# Designing a minibinder against a SipL SPOCS domain

The surface covered by the binder is a stretch of β-sheet, with an exposed strand edge and a neighbouring patch of mostly nonpolar side chains. It belongs to a SipL SPOCS domain-containing protein from Eubacteriales. All structures and binding outcomes here come from computation, not measurement.

Target sequence: MECIVDIDFKACEDTKYINIATQASDEGHLLTVPVYLYNVCPCRKIVVGVQIFVNGRLYALKTCKVFTGYSPCCRKICKFYVDEFDFLFTDECKEDIKVEVMAHYIY

Starting binder, 70 residues: QLKFNYSIEEAYEIIKELTKDAISEFRINKKKQTVSLLLRNSDLSEEEQFELIQAMMQLAHLLDEEEEEQ

The predicted pose of the binder on its target:
Amino acid sequence: MECIVDIDFKACEDTKYINIATQASDEGHLLTVPVYLYNVCPCRKIVVGVQIFVNGRLYALKTCKVFTGYSPCCRKICKFYVDEFDFLFTDECKEDIKVEVMAHYIY
Amino acid sequence: QLKFNYSIEEAYEIIKELTKDAISEFRINKKKQTVSLLLRNSDLSEEEQFELIQAMMQLAHLLDEEEEEQ
């Protein structure tokens, strides 16, 4: 099961939140959450947090820090791949899964 | 409202206090600058959940500052 998260930073935004509701499949006990950031400033550090809720209860959290890299003429980076966040579940059918992703610039 | 002013010790204390005995897995990877936390039977309020993710994000941020090669 895959839940792609796209976070688009607009001018003057330091923080973004994304909430996605999904439902676990009986065939998959693996949820993959690839995260992409759009229009991010180069030469910055960003901390990304992913929260997984199962049936309304917080089940898992993963966080990481990434460096946005260099860009010619200090242009914003159109599409930046953060990481793929993988979550393994116990064998529980018909789970209501909510994915919440946060990203924040660090100075 | 995200706050990024915790010390590394404060982040650890917040994580321990909010999770108590509910931790199923807690993993830190300094090379990838990632922190992973799995919970079992958690019963956190929305405010506690937000404070926990802030501490987790702060911890991931601070891993660079503690890089010592000896």
């Amino acid at each position: 099961m895959e839940c792609i998260v796209d976070i688009d930073f607009k001018a003057c935004e330091d923080t973004k939140y994304i909430n996605i509701a999904t439902q676990a499949s009986d065939e998959g006990h693996l949820l993959t959450v690839p995260v992409y950031l759009y229009n991010v400033c180069p030469c910055r550090k960003i901390v990304v947090g992913v929260q997984i809720f199962v049936n309304g209860r917080l089940y898992a959290l993963k966080t990481c820090k990434v460096f946005t890299g260099y860009s010619p003429c200090c242009r914003k980076i159109c599409k930046f791949y953060v990481d793929e966040f993988d979550f393994l579940f116990t064998d529980e059918c018909k789970e209501d899964i909510k994915v919440e992703v946060m990203a924040h610039y660090i100075y | 409202q995200l706050k990024f002013n915790y010390s590394i010790e404060e982040a650890y204390e917040i994580i321990k206090e909010l999770t108590k005995d509910a931790i199923s897995e807690f993993r830190i990877n300094k090379k990838k600058q990632t922190v992973s936390l799995l919970l079992r039977n958690s019963d956190l309020s929305e405010e506690e959940q937000f404070e926990l993710i802030q501490a987790m994000m702060q911890l991931a941020h601070l891993l660079d500052e503690e890089e010592e090669e000896q």

The binder's second strand pairs with the target backbone at Tyr59, Leu61, Thr63 and Lys65, while its second helix lies across the sheet. Each design is made from the current lead, initially this starting binder, and compared with it.

## Design 1

Q: Would the F4L, L38I, L39V variant be a stronger or a weaker candidate for binding?

A: Neither; it is predicted to be equivalent, so the lead stays. On the pairing strand, Val39 keeps its backbone hydrogen bond to target Tyr59 but leaves Leu58, while Ile38 touches target Tyr59 as well as Ala60. In the N-terminal loop, Leu4 retains target His104 but loses Ile106. These conservative swaps seem tolerable together.

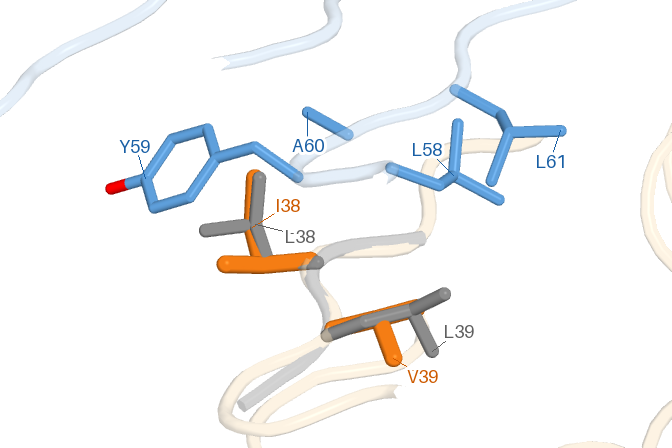
L39V and L38I beside target Leu58, Tyr59, Ala60 and Leu61, with old side chains gray, new ones orange and target residues blue. Here and below, any dashes link polar atoms that lie close in one sampled model; the text goes by what most predictions agree on, which may be fewer bonds.

## Design 2

Q: Is binding better after L39I, M56R, A60L and D64E, or not?

A: Not. It is predicted to be far worse, with no reliable binding arrangement. In the lead, helix residue Met56 rests on target Leu61 and Thr63. Arginine would bring charge to that largely nonpolar spot, a plausible cause, though the other mutations may contribute.

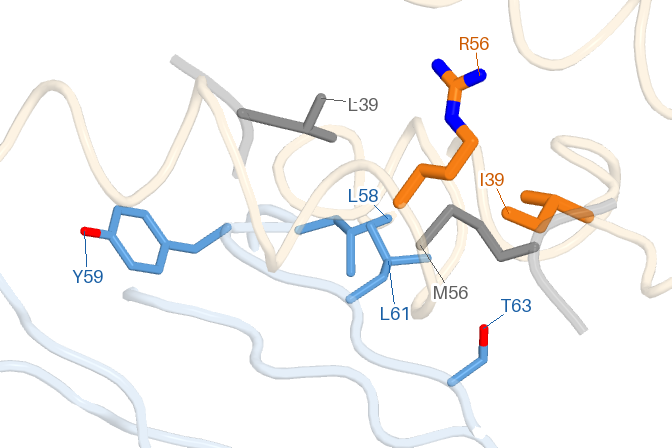
L39I and M56R overlaid on the lead's pose, near target Leu58, Tyr59, Leu61 and Thr63.

## Design 3

Q: Relative to the current lead, is the Q33R, L39Q, N41Q, L52A variant a tighter or a looser binder?

A: Much looser, by prediction, and its placement is uncertain. Strand residue Leu39 and helix residue Leu52 normally cover target Leu58 and Leu61, respectively. Making one polar and the other small could weaken that cover, and Arg33 may repel target Lys65.

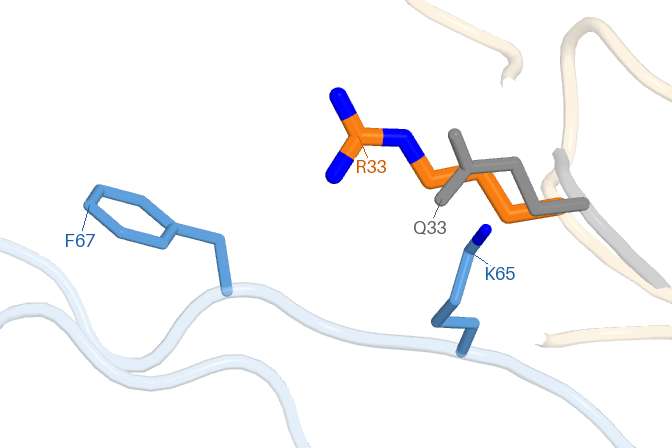
Q33R near target Lys65 and Phe67.

## Design 4

Q: Would L37R, L39E and D43Q make a stronger or a weaker candidate?

A: Far weaker, the modelling suggests, with no convincing complex. The lead's strand leucines 37 and 39 lie against target Leu61 and Leu58. Charged replacements would have to shed water to sit there, which probably matters more than the change at peripheral loop position 43.

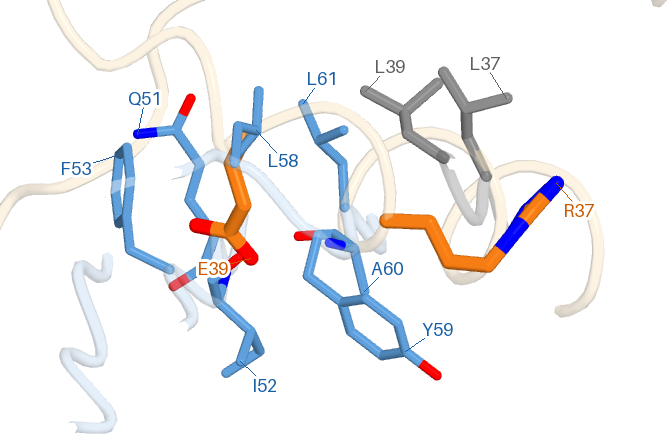
L39E and L37R overlaid on the lead's pose, near target Phe53, Leu58, Tyr59 and Leu61.

## Design 5

Q: Does binding improve with K3E, F4L, S36E and E69D?

A: No; predicted binding is about unchanged, and the lead stays. Strand residue Glu36 adds a salt bridge to target Lys62, which serine only touched. Such pairs often gain little when exposed to water. Leu4 again loses target Ile106, and loop positions 3 and 69 make no lasting contact.

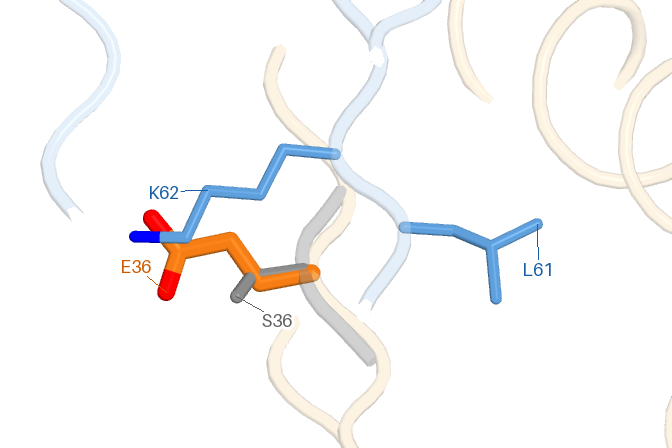
S36E beside target Leu61 and Lys62.

## Design 6

Q: Is the Q1R, L38A, L39F, M56K variant tighter or looser than the current lead?

A: It is predicted to be much looser, and cannot be placed with confidence. Like arginine earlier, lysine at helix position 56 brings charge toward target Leu61. On the strand, Ala38 offers target Ala60 less surface and Phe39 may crowd target Leu58, so the cause is unresolved.

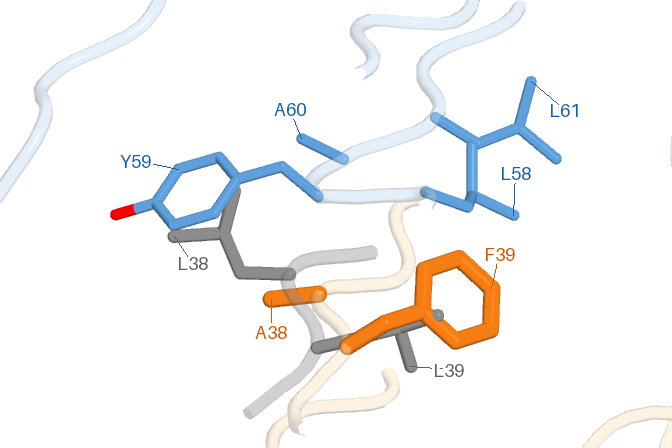
L39F and L38A near target Leu58, Tyr59, Ala60 and Leu61.

## Design 7

Q: Would F4L, S36D, A60V and H61A give a stronger or a weaker candidate?

A: Stronger, according to the prediction, and all four mutations enter the new lead. On the helix, Val60 keeps alanine's contacts with target Thr63 and Cys64, reaches Val47 and adds a backbone hydrogen bond to Lys65. Binder Ala61 preserves histidine's contacts with target Lys65 and Ile106, Asp36 stays against target Lys62, and Leu4 keeps target His104.

Elsewhere, binder Gln33 and Val35 gain hydrogen bonds, while Met56 and Met57 each lose an interaction with target Thr63. Valine filling spare nonpolar space is a reasonable explanation, but its effect is not isolated.

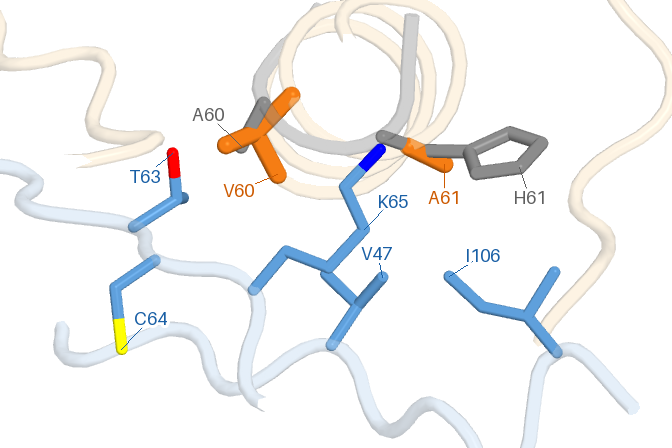
A60V and H61A with target Val47, Thr63, Cys64, Lys65 and Ile106.

## Design 8

Q: Is binding better after L44S, I53Y and V60Q, or not?

A: Not. Computed binding is far worse, and no dependable pose emerges. The lead's helix residue Ile53 fits among target Gly49, Gln51, Leu61 and Met102, where tyrosine may be too bulky. Gln60 also puts a polar group where valine met target Val47.

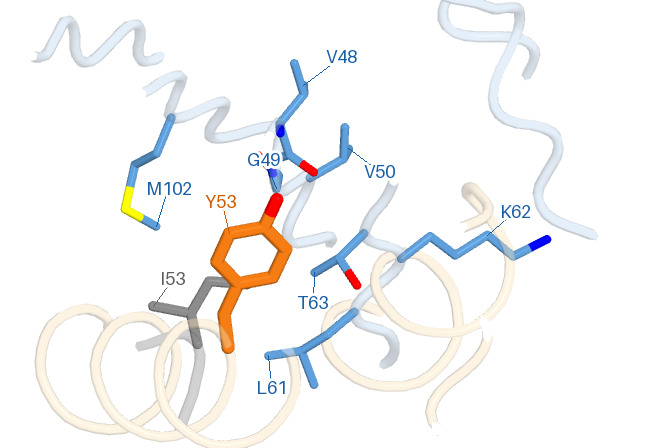
I53Y overlaid on the lead's pose, near target Gly49, Leu61, Thr63 and Met102.

## Design 9

Q: Do I23E, T34S and V35F make a tighter or a looser binder?

A: Looser, as modelled. On the pairing strand, Ser34 still touches target Cys64 and Phe35 retains its hydrogen bonds to target Thr63, although binder Val60 loses contact with that threonine. Position 23, on the first strand, stays clear of the target. The contacts explain little; the binder's own fold may be disturbed.

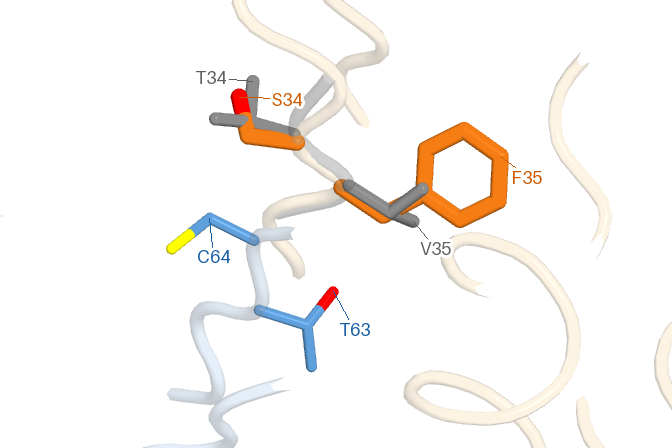
V35F and T34S beside target Thr63 and Cys64.

## Design 10

Q: Would the L37F, L39I, L52Y, M57L variant be a stronger or a weaker candidate?

A: Much weaker in prediction, with no settled position on the target. Binder residues 37, 39 and 52 all touch target Leu61 in the lead, so two new rings could overcrowd it. On the helix, branched Leu57 may fit less well than methionine over target Val47, Val48, Gly49 and Met102.

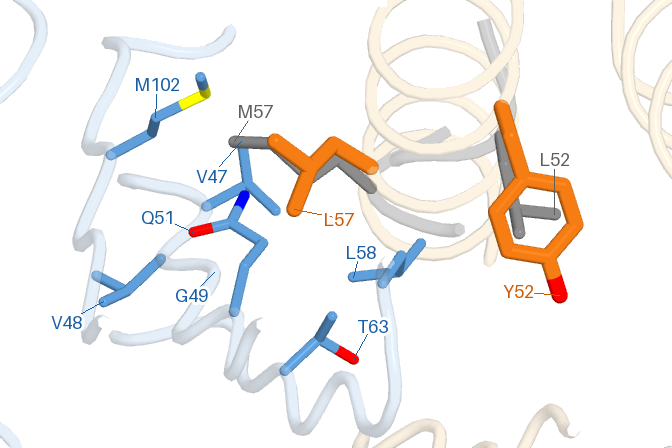
M57L and L52Y near target Val47, Gly49, Gln51, Leu58 and Met102.

## Design 11

Q: Is binding improved by L38D, Q49Y, M57R and E65M?

A: No, it is expected to be far worse, and the complex is uncertain. Arg57 would carry charge into methionine's nonpolar site, as would Asp38 beside target Ala60. Tyr49 also replaces a helix glutamine that touches target Phe53 and Leu58. Any of these could be responsible.

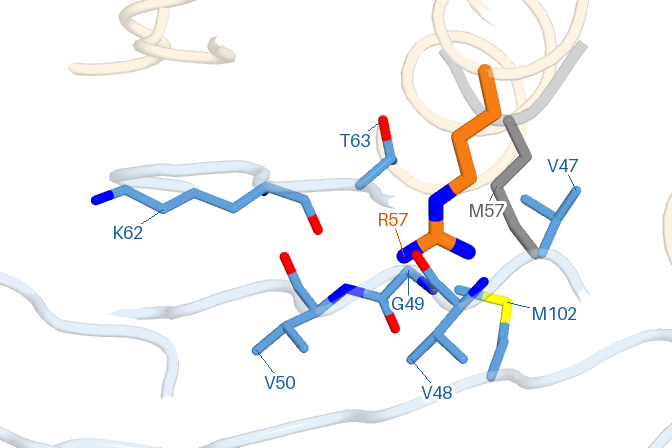
M57R overlaid on the lead's pose, near target Val47, Gly49, Thr63 and Met102.

## Design 12

Q: Relative to the current lead, is the T34F, L37K, L38A, D64T variant tighter or looser?

A: Far looser by computation, without a trustworthy pose. Three mutations fall on the pairing strand, bringing bulk beside target Cys64, charge beside Leu61 and less cover for Ala60. Backbone pairing probably needs compatible side chains around it.

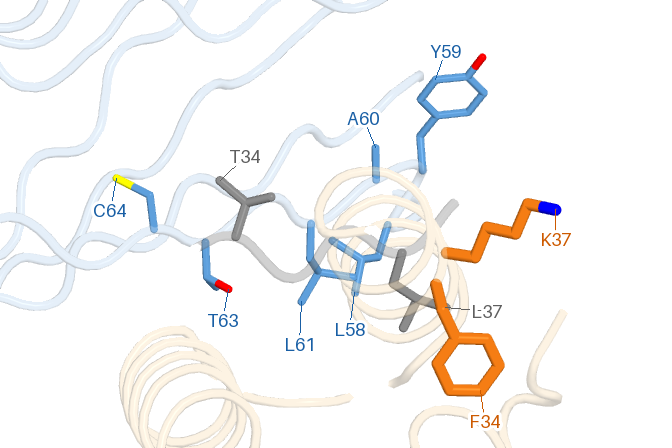
L37K and T34F overlaid on the lead's pose, near target Leu61, Thr63 and Cys64.

## Design 13

Q: Would L39F, L44M and V60Y yield a stronger or a weaker candidate?

A: The prediction is much weaker, with no clear way to dock. All three residues remain largely hydrophobic, which suggests a problem of shape. Tyrosine may overfill valine's space by target Val47, Thr63 and Cys64, and phenylalanine may crowd target Leu58 and Leu61.

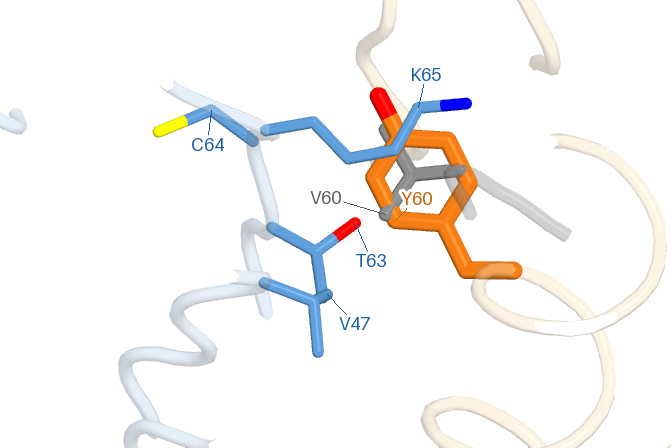
V60Y near target Val47, Thr63, Cys64 and Lys65.

## Design 14

Q: Is binding better after Q33W, F50G, A61M and L63E, or not?

A: Not. It is predicted to be far worse. Strand residue Trp33 gains target Val66 but loses a hydrogen bond to Lys65. Met61 keeps alanine's contacts, Glu63 makes no steady one, and binder Val60 leaves target Val47. Gly50 gives up phenylalanine's contacts with target Tyr17 and Met102 and, being flexible, may also destabilize the helix.

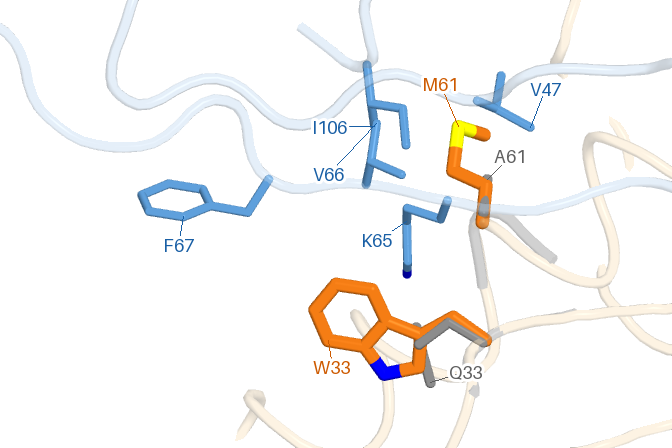
Q33W and A61M with target Val47, Lys65, Val66 and Ile106.

## Design 15

Q: Is the Q1N, L37F, L39A variant a tighter or a looser binder?

A: Much looser, the calculation indicates. Phe37 and Ala39 keep the strand pairing, but Ala39 touches target Tyr59 in place of Leu61. Binder Leu38 shifts off target Ala60, Gln49 leaves target Phe53, and Ser42 loses its hydrogen bond to target Leu58. A new salt bridge from binder Asp43 to target Arg57 apparently cannot offset the rearrangement.

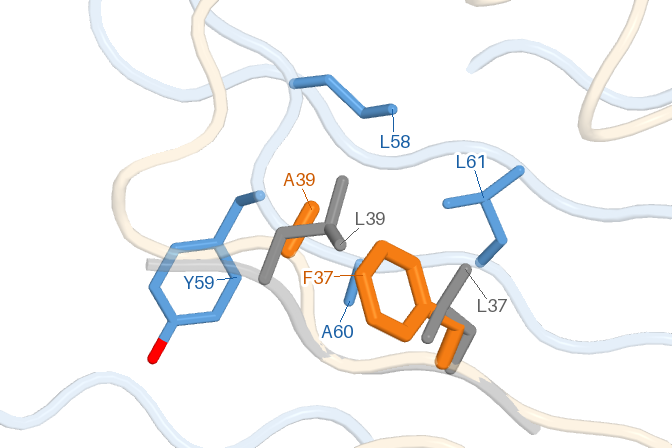
L39A and L37F beside target Leu58, Tyr59, Ala60 and Leu61.

## Design 16

Q: Would Q1R, D36E and F50L make a stronger or a weaker candidate?

A: Neither; the modelled result is about the same, so the lead stays. Glu36 touches target Lys62 as aspartate did, and Arg1 makes no steady contact. Leu50 loses target Tyr17 and Met102, suggesting that these contacts are dispensable and do not alone explain design 14.

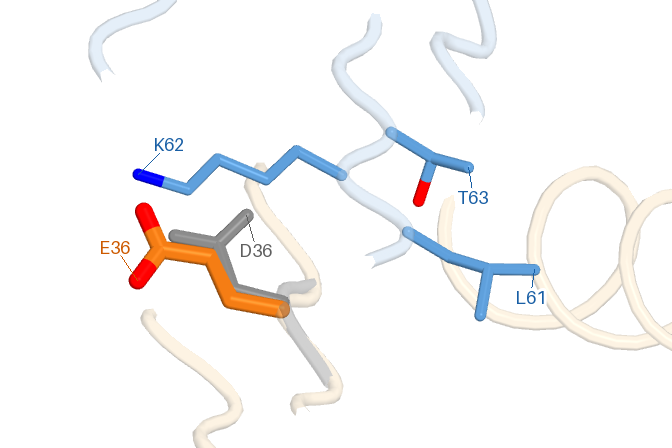
D36E beside target Leu61, Lys62 and Thr63.

## Design 17

Q: Does binding get better with T34S, M56L, L63E and E65V?

A: No, it is predicted to get worse. On the helix, Leu56 keeps target Leu61 but misses Thr63, which binder Val60 also leaves. Ser34 retains target Cys64. Loop residue Glu63 gains a backbone hydrogen bond to target Lys65, while Gln33 loses a hydrogen bond there. Thinner packing around target Thr63 may be the cost.

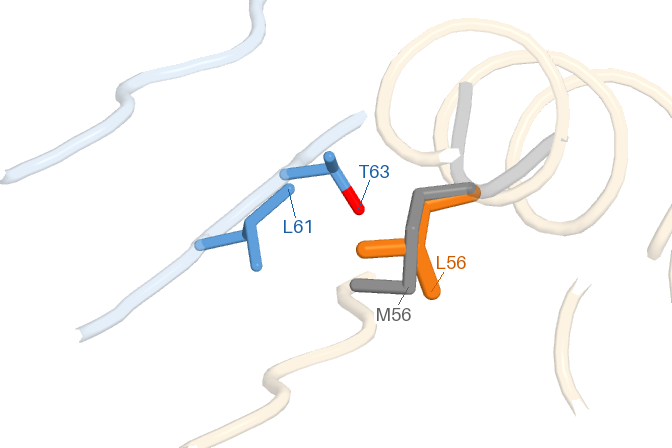
M56L beside target Leu61 and Thr63.

## Design 18

Q: Relative to the current lead, is the T34S, D43K, M57F variant tighter or looser?

A: Tighter, by prediction, and the new lead carries all three mutations. On the helix, Phe57 keeps methionine's contacts with target Val47, Val48, Gly49 and Met102 and adds Thr63 and His104. Glycine has no side chain, so it plausibly leaves room for a flat ring. Ser34 still meets target Cys64, and loop residue Lys43 only grazes target Arg57.

Binder Leu2 trades target Thr15 for backbone pairing with Tyr105, Gln49 replaces Ser42 in bonding to target Leu58, and Leu37 stops packing against target Leu61. Phe57 is the likeliest contributor, though it is never tried alone.

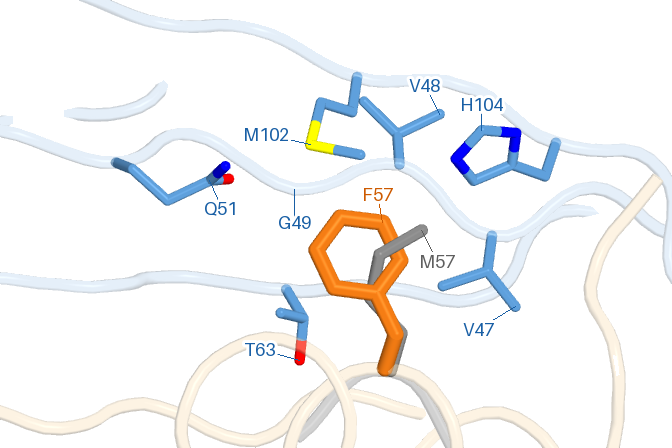
M57F with target Val47, Val48, Gly49, Thr63, Met102 and His104.

## Design 19

Q: Would L2K, S34L, F57L and A61F give a stronger or a weaker candidate?

A: Far weaker, it is predicted, with no credible placement. Leu57 removes the ring spanning the patch around target Gly49. Meanwhile, Leu34 adds bulk beside target Cys64, and Phe61 does so near target Lys65 and Ile106. Lost packing and crowding could both contribute.

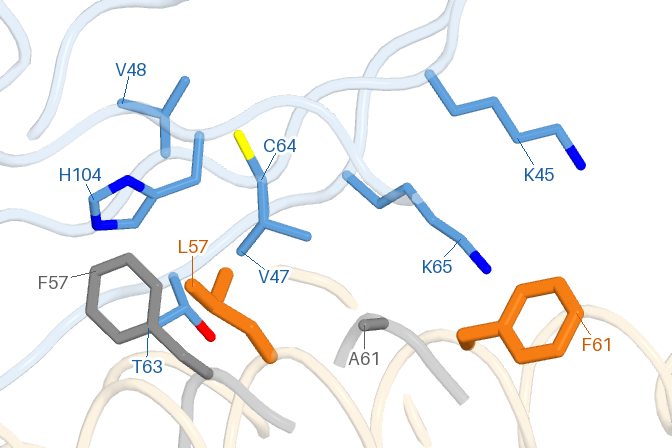
F57L and A61F overlaid on the lead's pose, near target Val47, Thr63, Lys65 and His104.

## What the target wants from a binder

Design 18 is the best overall, with a confidently modelled interface and better predicted binding than the start. It carries F4L, T34S, S36D, D43K, M57F, A60V and H61A.

Final sequence: QLKLNYSIEEAYEIIKELTKDAISEFRINKKKQSVDLLLRNSKLSEEEQFELIQAMFQLVALLDEEEEEQ

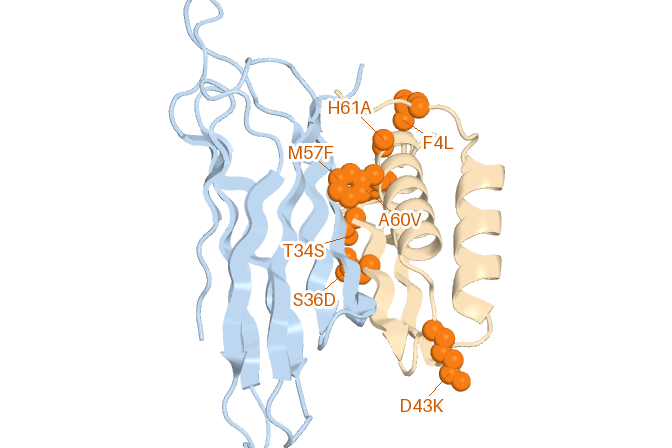
The final complex, with the target pale blue, the binder pale orange and side chains that differ from the start as orange spheres.

Because mutations always come in groups, preferences at individual positions are inferences. The predictions favor a strand whose residues 33, 35, 37 and 39 pair with target Lys65, Thr63, Leu61 and Tyr59. Within the binder, they favor glutamine at 33, a small residue at 34, valine at 35 and medium aliphatic side chains at 37 to 39, preferably leucine. Position 36 accepts serine or an acidic residue beside target Lys62.

On the helix, they favor Ile53 and Met56 against target Leu61, Phe57 over target Gly49, compact Val60 beside target Val47 and Thr63, and small Ala61. They disfavor charge at binder positions 37 to 39, 56 and 57, leucine at 57, glycine at 50, and aromatic rings at 37, 39, 53 and 60. Above all, the predictions favor closely fitted nonpolar packing alongside an intact strand pairing.